Researcher: The target is the HTH-type transcriptional repressor AseR: MQPVTFFKALSDPTRLKLIIEISAHDCICVCDLIEKLEQPQPTISRHLSHLRKAGLVTSERKGTWMWYAIAPDLPQWCAETISHIELKDV

The starting nanobody, numbered sequentially along its chain, is: QWQLVESGGGLVQAGGSLRLSCTASGFSISDSGMGWYRQTAGNEREWVAFIIVRMEPLYADSVKGRFTISRDNAKNTVYLQMNSLKPEDTAVYYCAAYSGDDEDGSWGQGTPVTVSS

Predicted structure:
């Protein structure tokens, strides 16, 4: 992961909130992310697509909804950087 | 296969009320995200209201307290109750359905609403 790719992917308040919420779970569904962020699905899904294309998250369909998790191949320095960010600071 | 049909639009005076309906066929709304959007000429579609199973509805700031989204799963229908209408609410109103992580969703043809002053 190039650092500029990682930081560009997280240069948005919504994407920061999403990555923090996703990192707090083994996996989490789009339905729960909509609830937690209190934003409509087009907004949530656009930002999730950005995070997925940048390589920060992976997705899997389980029934009606897609479920998201931190990419298993995410470099440790990326995971550590995310772990230092608090929701209250976003 | 997935179809959404909006109805209930029309002409109304400022301060009045309308109820829009969106009836779905080809899928069940009970597990889907459902939303209402509106569009004025020359502008992008604006989100108005969103509802998903077991969650409190979400509203745009411009309509909070005036509009109410609800669903009737038995009729496979979503409603938008619009009260205290203003001329600024004049638009074509669209219903949309979402699943998976769809960004765009499935859309109806829209129902025009005109609010006269």
């Amino acid at each position: 992961m190039q650092p500029v790719t990682f930081f560009k992917a997280l240069s948005d308040p919504t994407r920061l909130k999403l990555i923090i919420e996703i990192s707090a779970h083994d996996c989490i569904c789009v339905c729960d992310l909509i609830e937690k962020l209190e934003q409509p699905q087009p907004t949530i899904s656009r930002h999730l697509s950005h995070l997925r294309k940048a390589g920060l998250v992976t997705s899997e369909r389980k029934g009606t909804w897609m479920w998201y998790a931190i990419a298993p191949d995410l470099p440790q320095w990326c995971a550590e950087t995310i772990s230092h960010i608090e929701l209250k600071d976003v | 296969q997935w179809q959404l049909v909006e109805s209930g639009g029309g002409l109304v005076q400022a301060g009045g009320s309308l109820r829009l309906s969106c009836t779905a066929s080809g899928f069940s709304i009970s597990d889907s995200g459902m939303g209402w959007y509106r569009q004025t000429a020359g502008n992008e579609r604006e989100w108005v209201a969103f509802i998903i199973v077991r969650m409190e509805p979400l509203y745009a700031d411009s309509v909070k307290g005036r509009f109410t989204i609800s669903r009737d799963n038995a009729k496979n229908t979503v409603y938008l109750q619009m009260n205290s209408l203003k001329p600024e609410d004049t638009a074509v109103y669209y219903c949309a359905a979402y699943s998976g992580d769809d960004e765009d969703g499935s859309w109806g043809q829209g129902t025009p609403v005109t609010v006269s002053s």

Modeller: All structures and binding outcomes here are computed predictions, not measurements.

Researcher: What happens with p.Tyr98Phe and p.Asp101Glu, both in the binder's CDR3?

Modeller: The variant is predicted to bind worse than the start. Originally, Tyr98 rests against target Gln41 and Pro42, while Asp101 forms a salt bridge with target Arg52 and a hydrogen bond with target Tyr68. The swaps remove a hydroxyl and lengthen an acid, but no reliable pose emerges to show which matters.

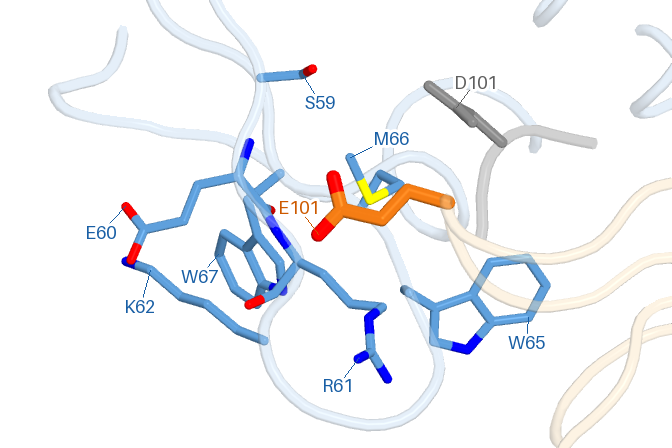
The p.Asp101Glu swap, overlaid on the earlier design's pose, with the old side chain gray, the new one orange and target residues, including Arg61, Trp65 and Met66, blue. Here and below, any dashes link polar atoms that lie close in one sampled model; a bond that most other predictions lack is treated as absent in the text.

Researcher: And p.Tyr98Phe with p.Asp101Ala?

Modeller: This also underperforms the start in silico, and its placement is uncertain. Alanine cannot make aspartate's polar side-chain bonds, though the shared p.Tyr98Phe swap could contribute to both losses.

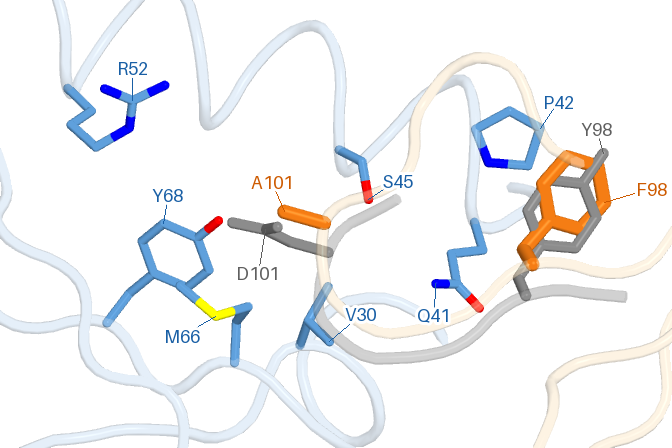
The p.Asp101Ala and p.Tyr98Phe swaps with target Gln41, Pro42, Arg52 and Tyr68.

Researcher: What about p.Phe50Asn and p.Met55Gly in CDR2?

Modeller: That pair is predicted to bind worse, so the start stands. Phe50 lies against target Ile34, Pro40 and Gln41, and Met55 against target Ile34 and Glu35. Losing so much nonpolar surface may be responsible, but the new contacts cannot be read reliably.

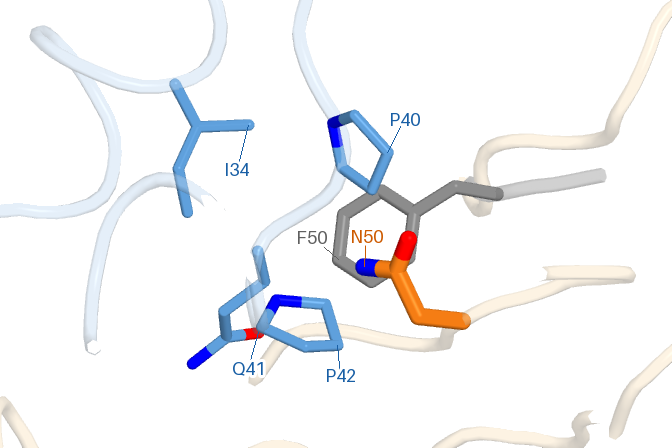
The p.Phe50Asn swap beside target Ile34, Pro40 and Gln41.

Researcher: How does p.Tyr98Gln fare alone?

Modeller: It underperforms the start in silico, with no dependable pose. Glutamine is polar and flexible, and probably cannot replace the flat ring against target Gln41 and Pro42.

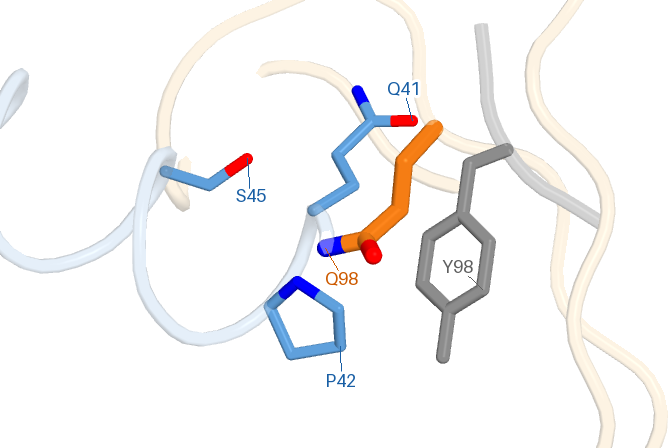
The p.Tyr98Gln swap with target Gln41, Pro42 and Ser45.

Researcher: And p.Met55Gly with p.Glu56Lys, in CDR2?

Modeller: This variant is predicted to bind better and becomes the best design so far, so both swaps carry forward. Gly55 only grazes target Glu35, and binder Ile52 loses contact with target Trp65. Lys56 brushes target Glu38, whereas Glu56 had no steady partner. These contacts hardly explain a gain. Reversing a negative charge near an acidic patch may help, but neither swap is isolated.

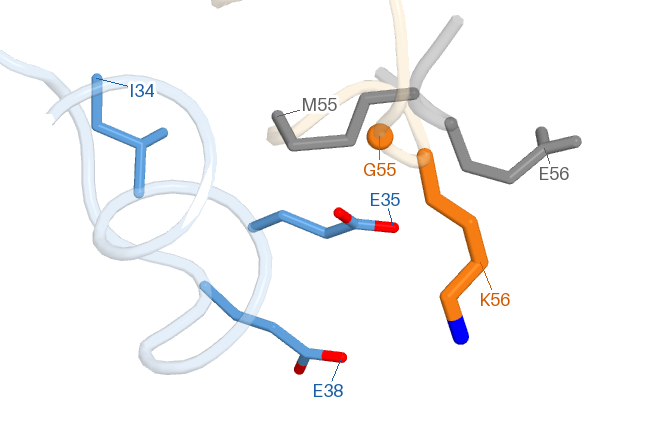
The p.Met55Gly and p.Glu56Lys swaps with target Ile34, Glu35 and Glu38.

Researcher: What do p.Ser32Tyr in CDR1 and p.Asp101Val do?

Modeller: Together they underperform the best design so far by a wide margin in silico. Ser32 only skims target Trp65, and tyrosine adds considerable bulk there, while valine removes the binder's carboxylate at 101. Either could be responsible, and the binding geometry is unresolved.

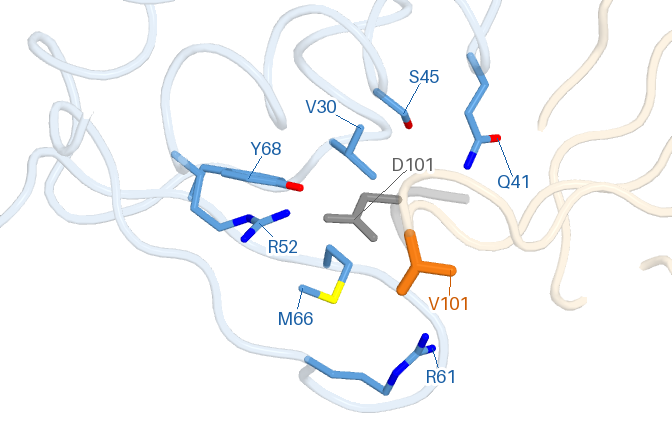
The p.Asp101Val swap among target Ser45, Arg52, Met66 and Tyr68.

Researcher: How about p.Asp31Thr in CDR1 with p.Ser99Gly in CDR3?

Modeller: The variant is predicted to bind worse. Thr31 keeps the contact with target Thr64, and Gly99 keeps the backbone hydrogen bond to target Gln41, so the contacts leave the loss unexplained. Glycine might loosen the loop.

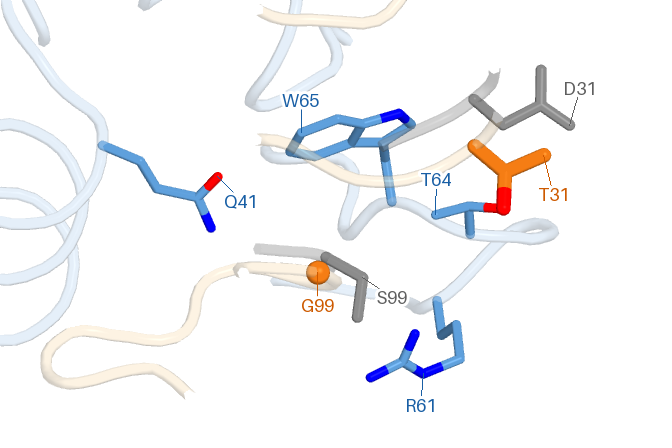
The p.Ser99Gly and p.Asp31Thr swaps with target Gln41, Thr64 and Trp65.

Researcher: And p.Phe50Val with p.Asp102Ser in CDR3?

Modeller: That combination is predicted to bind far worse, and it cannot be placed with confidence. Valine has much less reach than phenylalanine, and replacing Asp102 might disturb its backbone hydrogen bonds to target Gln41 and Ser45. The two effects cannot be separated.

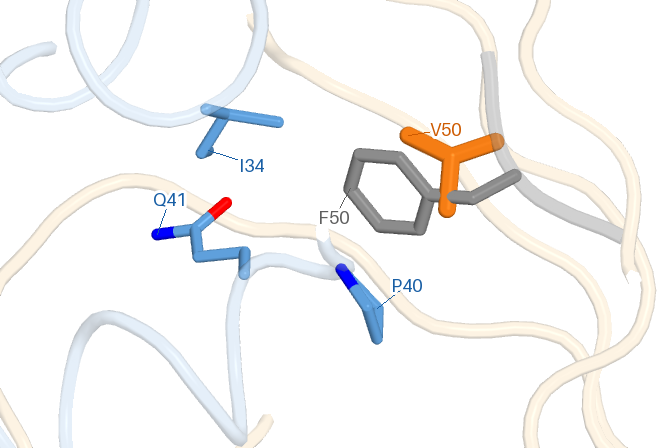
The p.Phe50Val swap with target Ile34, Pro40 and Gln41.

Researcher: What does p.Phe50Ile do by itself?

Modeller: In silico it underperforms heavily, again without a trustworthy pose. Isoleucine is still hydrophobic, which suggests that the target patch of Ile34, Pro40 and Gln41 favors the size and flat shape of the ring.

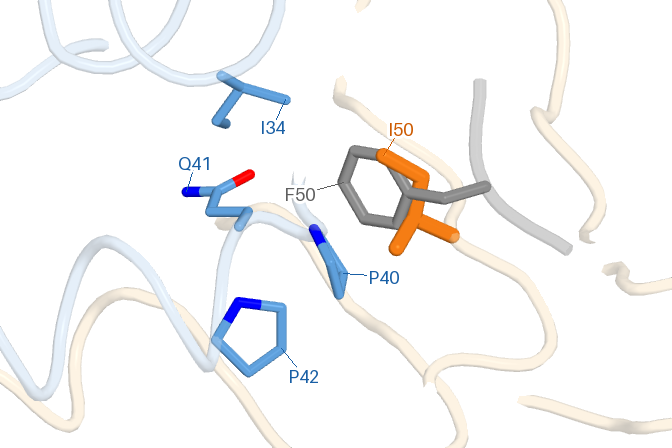
The p.Phe50Ile swap beside target Ile34, Pro40, Gln41 and Pro42.

Researcher: And p.Asp101His?

Modeller: It is predicted to bind worse. Histidine stays against target Met66 and hydrogen-bonds to target Arg61, but gives up the links to target Ser45, Arg52 and Tyr68. Binder Asp102 loses both backbone hydrogen bonds, and binder Phe50 trades target Ile34 for Pro42. The larger side chain seems to shift how the binder sits.

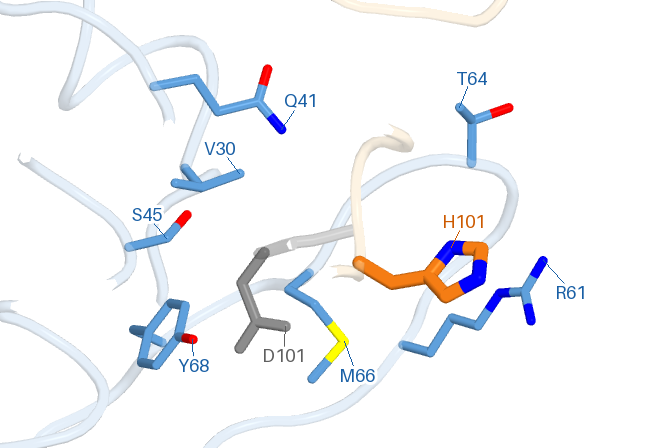
The p.Asp101His swap among target Ser45, Arg61, Met66 and Tyr68.

Researcher: What comes of p.Tyr98Glu?

Modeller: The variant underperforms badly in silico, and its contacts are uncertain. As with glutamine, the ring against target Gln41 and Pro42 is gone, and partly burying a charge there may add to the cost.

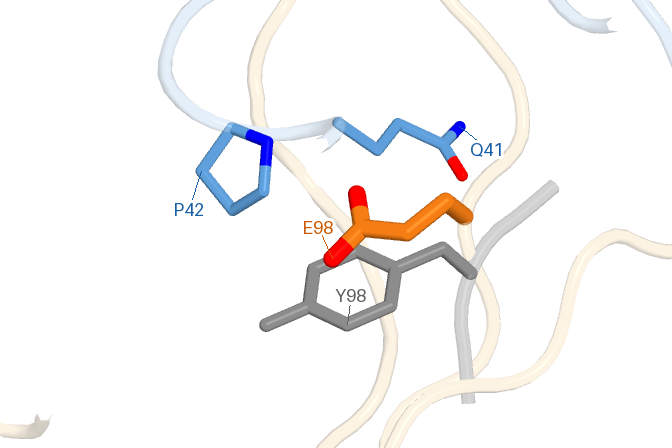
The p.Tyr98Glu swap with target Gln41 and Pro42.

Researcher: How does p.Ser99Met compare?

Modeller: It is predicted to bind worse than the best design so far. The backbone hydrogen bond from position 99 to target Gln41 fades to a glancing contact. Binder Gly100 bonds to that glutamine instead but releases target Met66, and binder Glu103 leaves target Ser45. Methionine's bulk probably rearranges the loop.

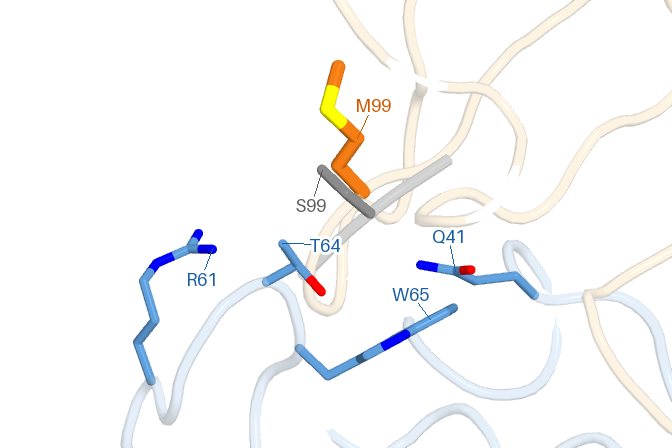
The p.Ser99Met swap with target Gln41, Thr64 and Trp65.

Researcher: What about p.Ser32Phe with p.Asp101Arg?

Modeller: This pair is predicted to bind far worse, with no credible placement. Arginine puts a long, positive side chain where aspartate paired with target Arg52, so crowding or repulsion is plausible. The new ring at binder position 32 may also contribute.

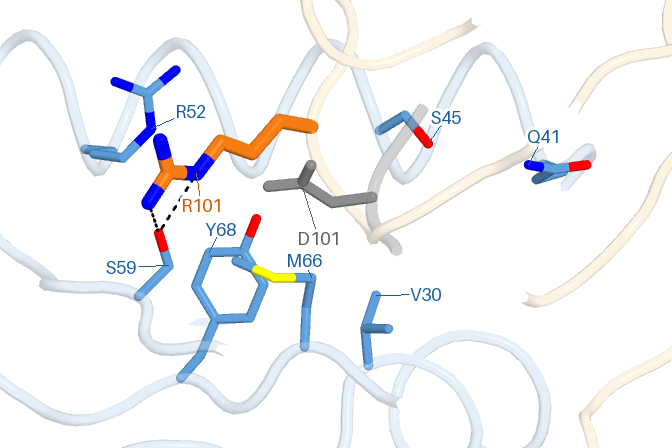
The p.Asp101Arg swap among target Ser45, Arg52, Met66 and Tyr68.

Researcher: And p.Gly100Ile, in CDR3?

Modeller: It underperforms greatly in silico. Gly100 makes backbone-to-backbone hydrogen bonds with target Thr64 and Met66. A branched side chain probably obstructs that close approach or restricts the loop's shape, though the variant's pose is too doubtful to tell.

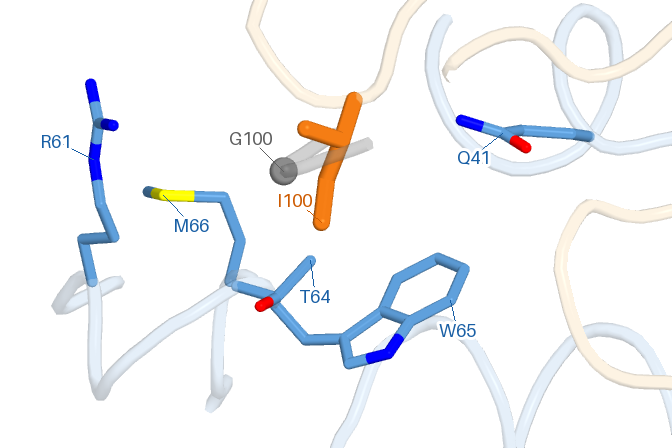
The p.Gly100Ile swap with target Thr64, Trp65 and Met66.

Researcher: What happens with p.Gly33Asn, in CDR1?

Modeller: It outperforms the best design so far in silico and is kept. Glycine scarcely reached target Trp65, whereas asparagine rests against it and hydrogen-bonds to target Gln41. Binder Val53 also meets that tryptophan, and binder Asp101 reaches target Val30. These gains apparently outweigh losing the salt bridge to target Arg52 and the backbone bonds from binder Gly100 and Asp102 to target Met66 and Ser45, respectively.

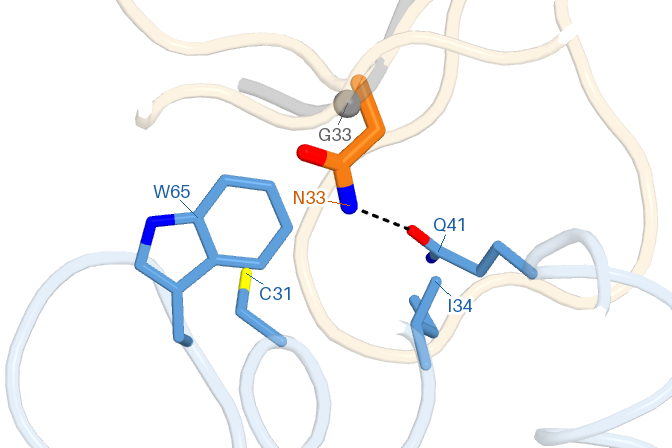
The p.Gly33Asn swap with target Cys31, Ile34, Gln41 and Trp65.

Researcher: And p.Asn33Ser at that same position?

Modeller: The serine variant is predicted to bind far worse, so asparagine stays. Serine keeps the hydrogen bond to target Gln41 but loses the packing against target Trp65. Binder Asp101 regains its salt bridge and leaves target Val30. The hydrogen bond alone therefore seems insufficient, and filling the space beside the tryptophan probably matters.

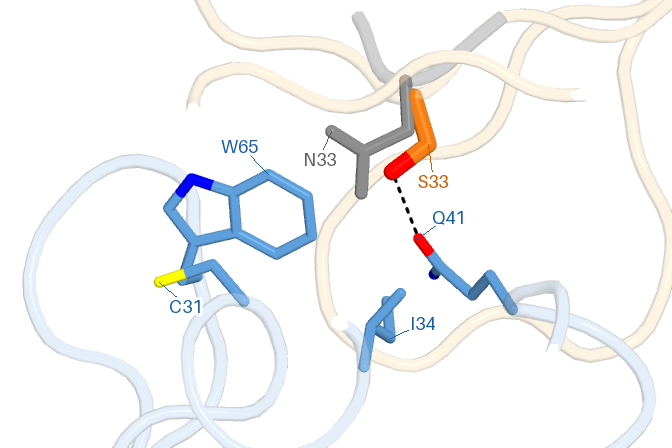
The p.Asn33Ser swap beside target Gln41 and Trp65.

Researcher: How does p.Ile52Thr, in CDR2, fare?

Modeller: This variant is predicted to bind better, and the swap is kept. In the preceding design, Ile52 lies against target Ile34 and Glu35. Threonine gives up the former but stays against the glutamate and hydrogen-bonds to it. A hydroxyl probably suits that acidic neighbor better than plain hydrocarbon.

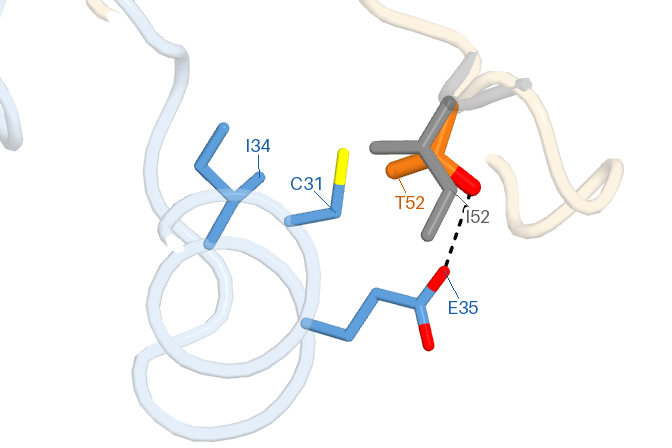
The p.Ile52Thr swap with target Cys31, Ile34 and Glu35.

Researcher: Which design ranks highest overall?

Modeller: The one carrying p.Gly33Asn, p.Ile52Thr, p.Met55Gly and p.Glu56Lys. It is predicted to bind far better than the start, with moderate confidence in the modelled interface. Its sequence is: QWQLVESGGGLVQAGGSLRLSCTASGFSISDSNMGWYRQTAGNEREWVAFITVRGKPLYADSVKGRFTISRDNAKNTVYLQMNSLKPEDTAVYYCAAYSGDDEDGSWGQGTPVTVSS

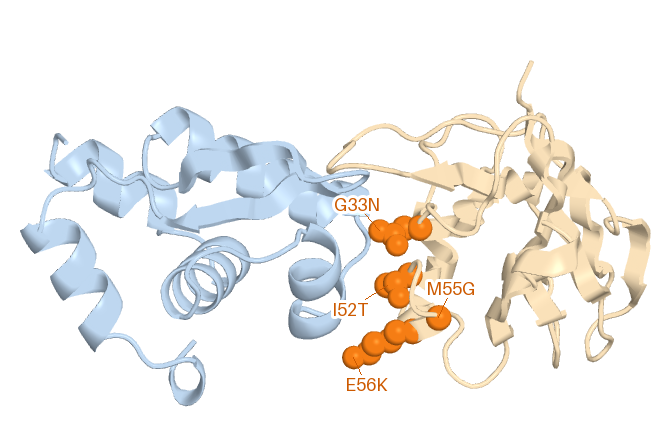
The whole final complex, with the target pale blue, the binder pale orange and side chains that differ from the start as orange spheres.

Researcher: What does this target want from a binder?

Modeller: The predictions favor aromatic rings at binder positions 50 and 98, together covering target Ile34 and Pro40 to Pro42, and an asparagine at 33 that reaches both target Gln41 and Trp65. Near the target's acidic Asp32 and Glu35, they favor polar and positive partners: binder Thr52 and Lys56 make hydrogen bonds, and the unchanged Arg54 makes salt bridges.

In CDR3, they favor small Ser99 and Gly100, whose backbones bond to target Gln41. Binder Asp101 fits against target Val30, Met66 and Tyr68, although its salt bridge appears dispensable. The changes to avoid, by these predictions, are removing either aromatic ring, adding bulk at binder positions 99 to 101, and shortening Asn33 to serine.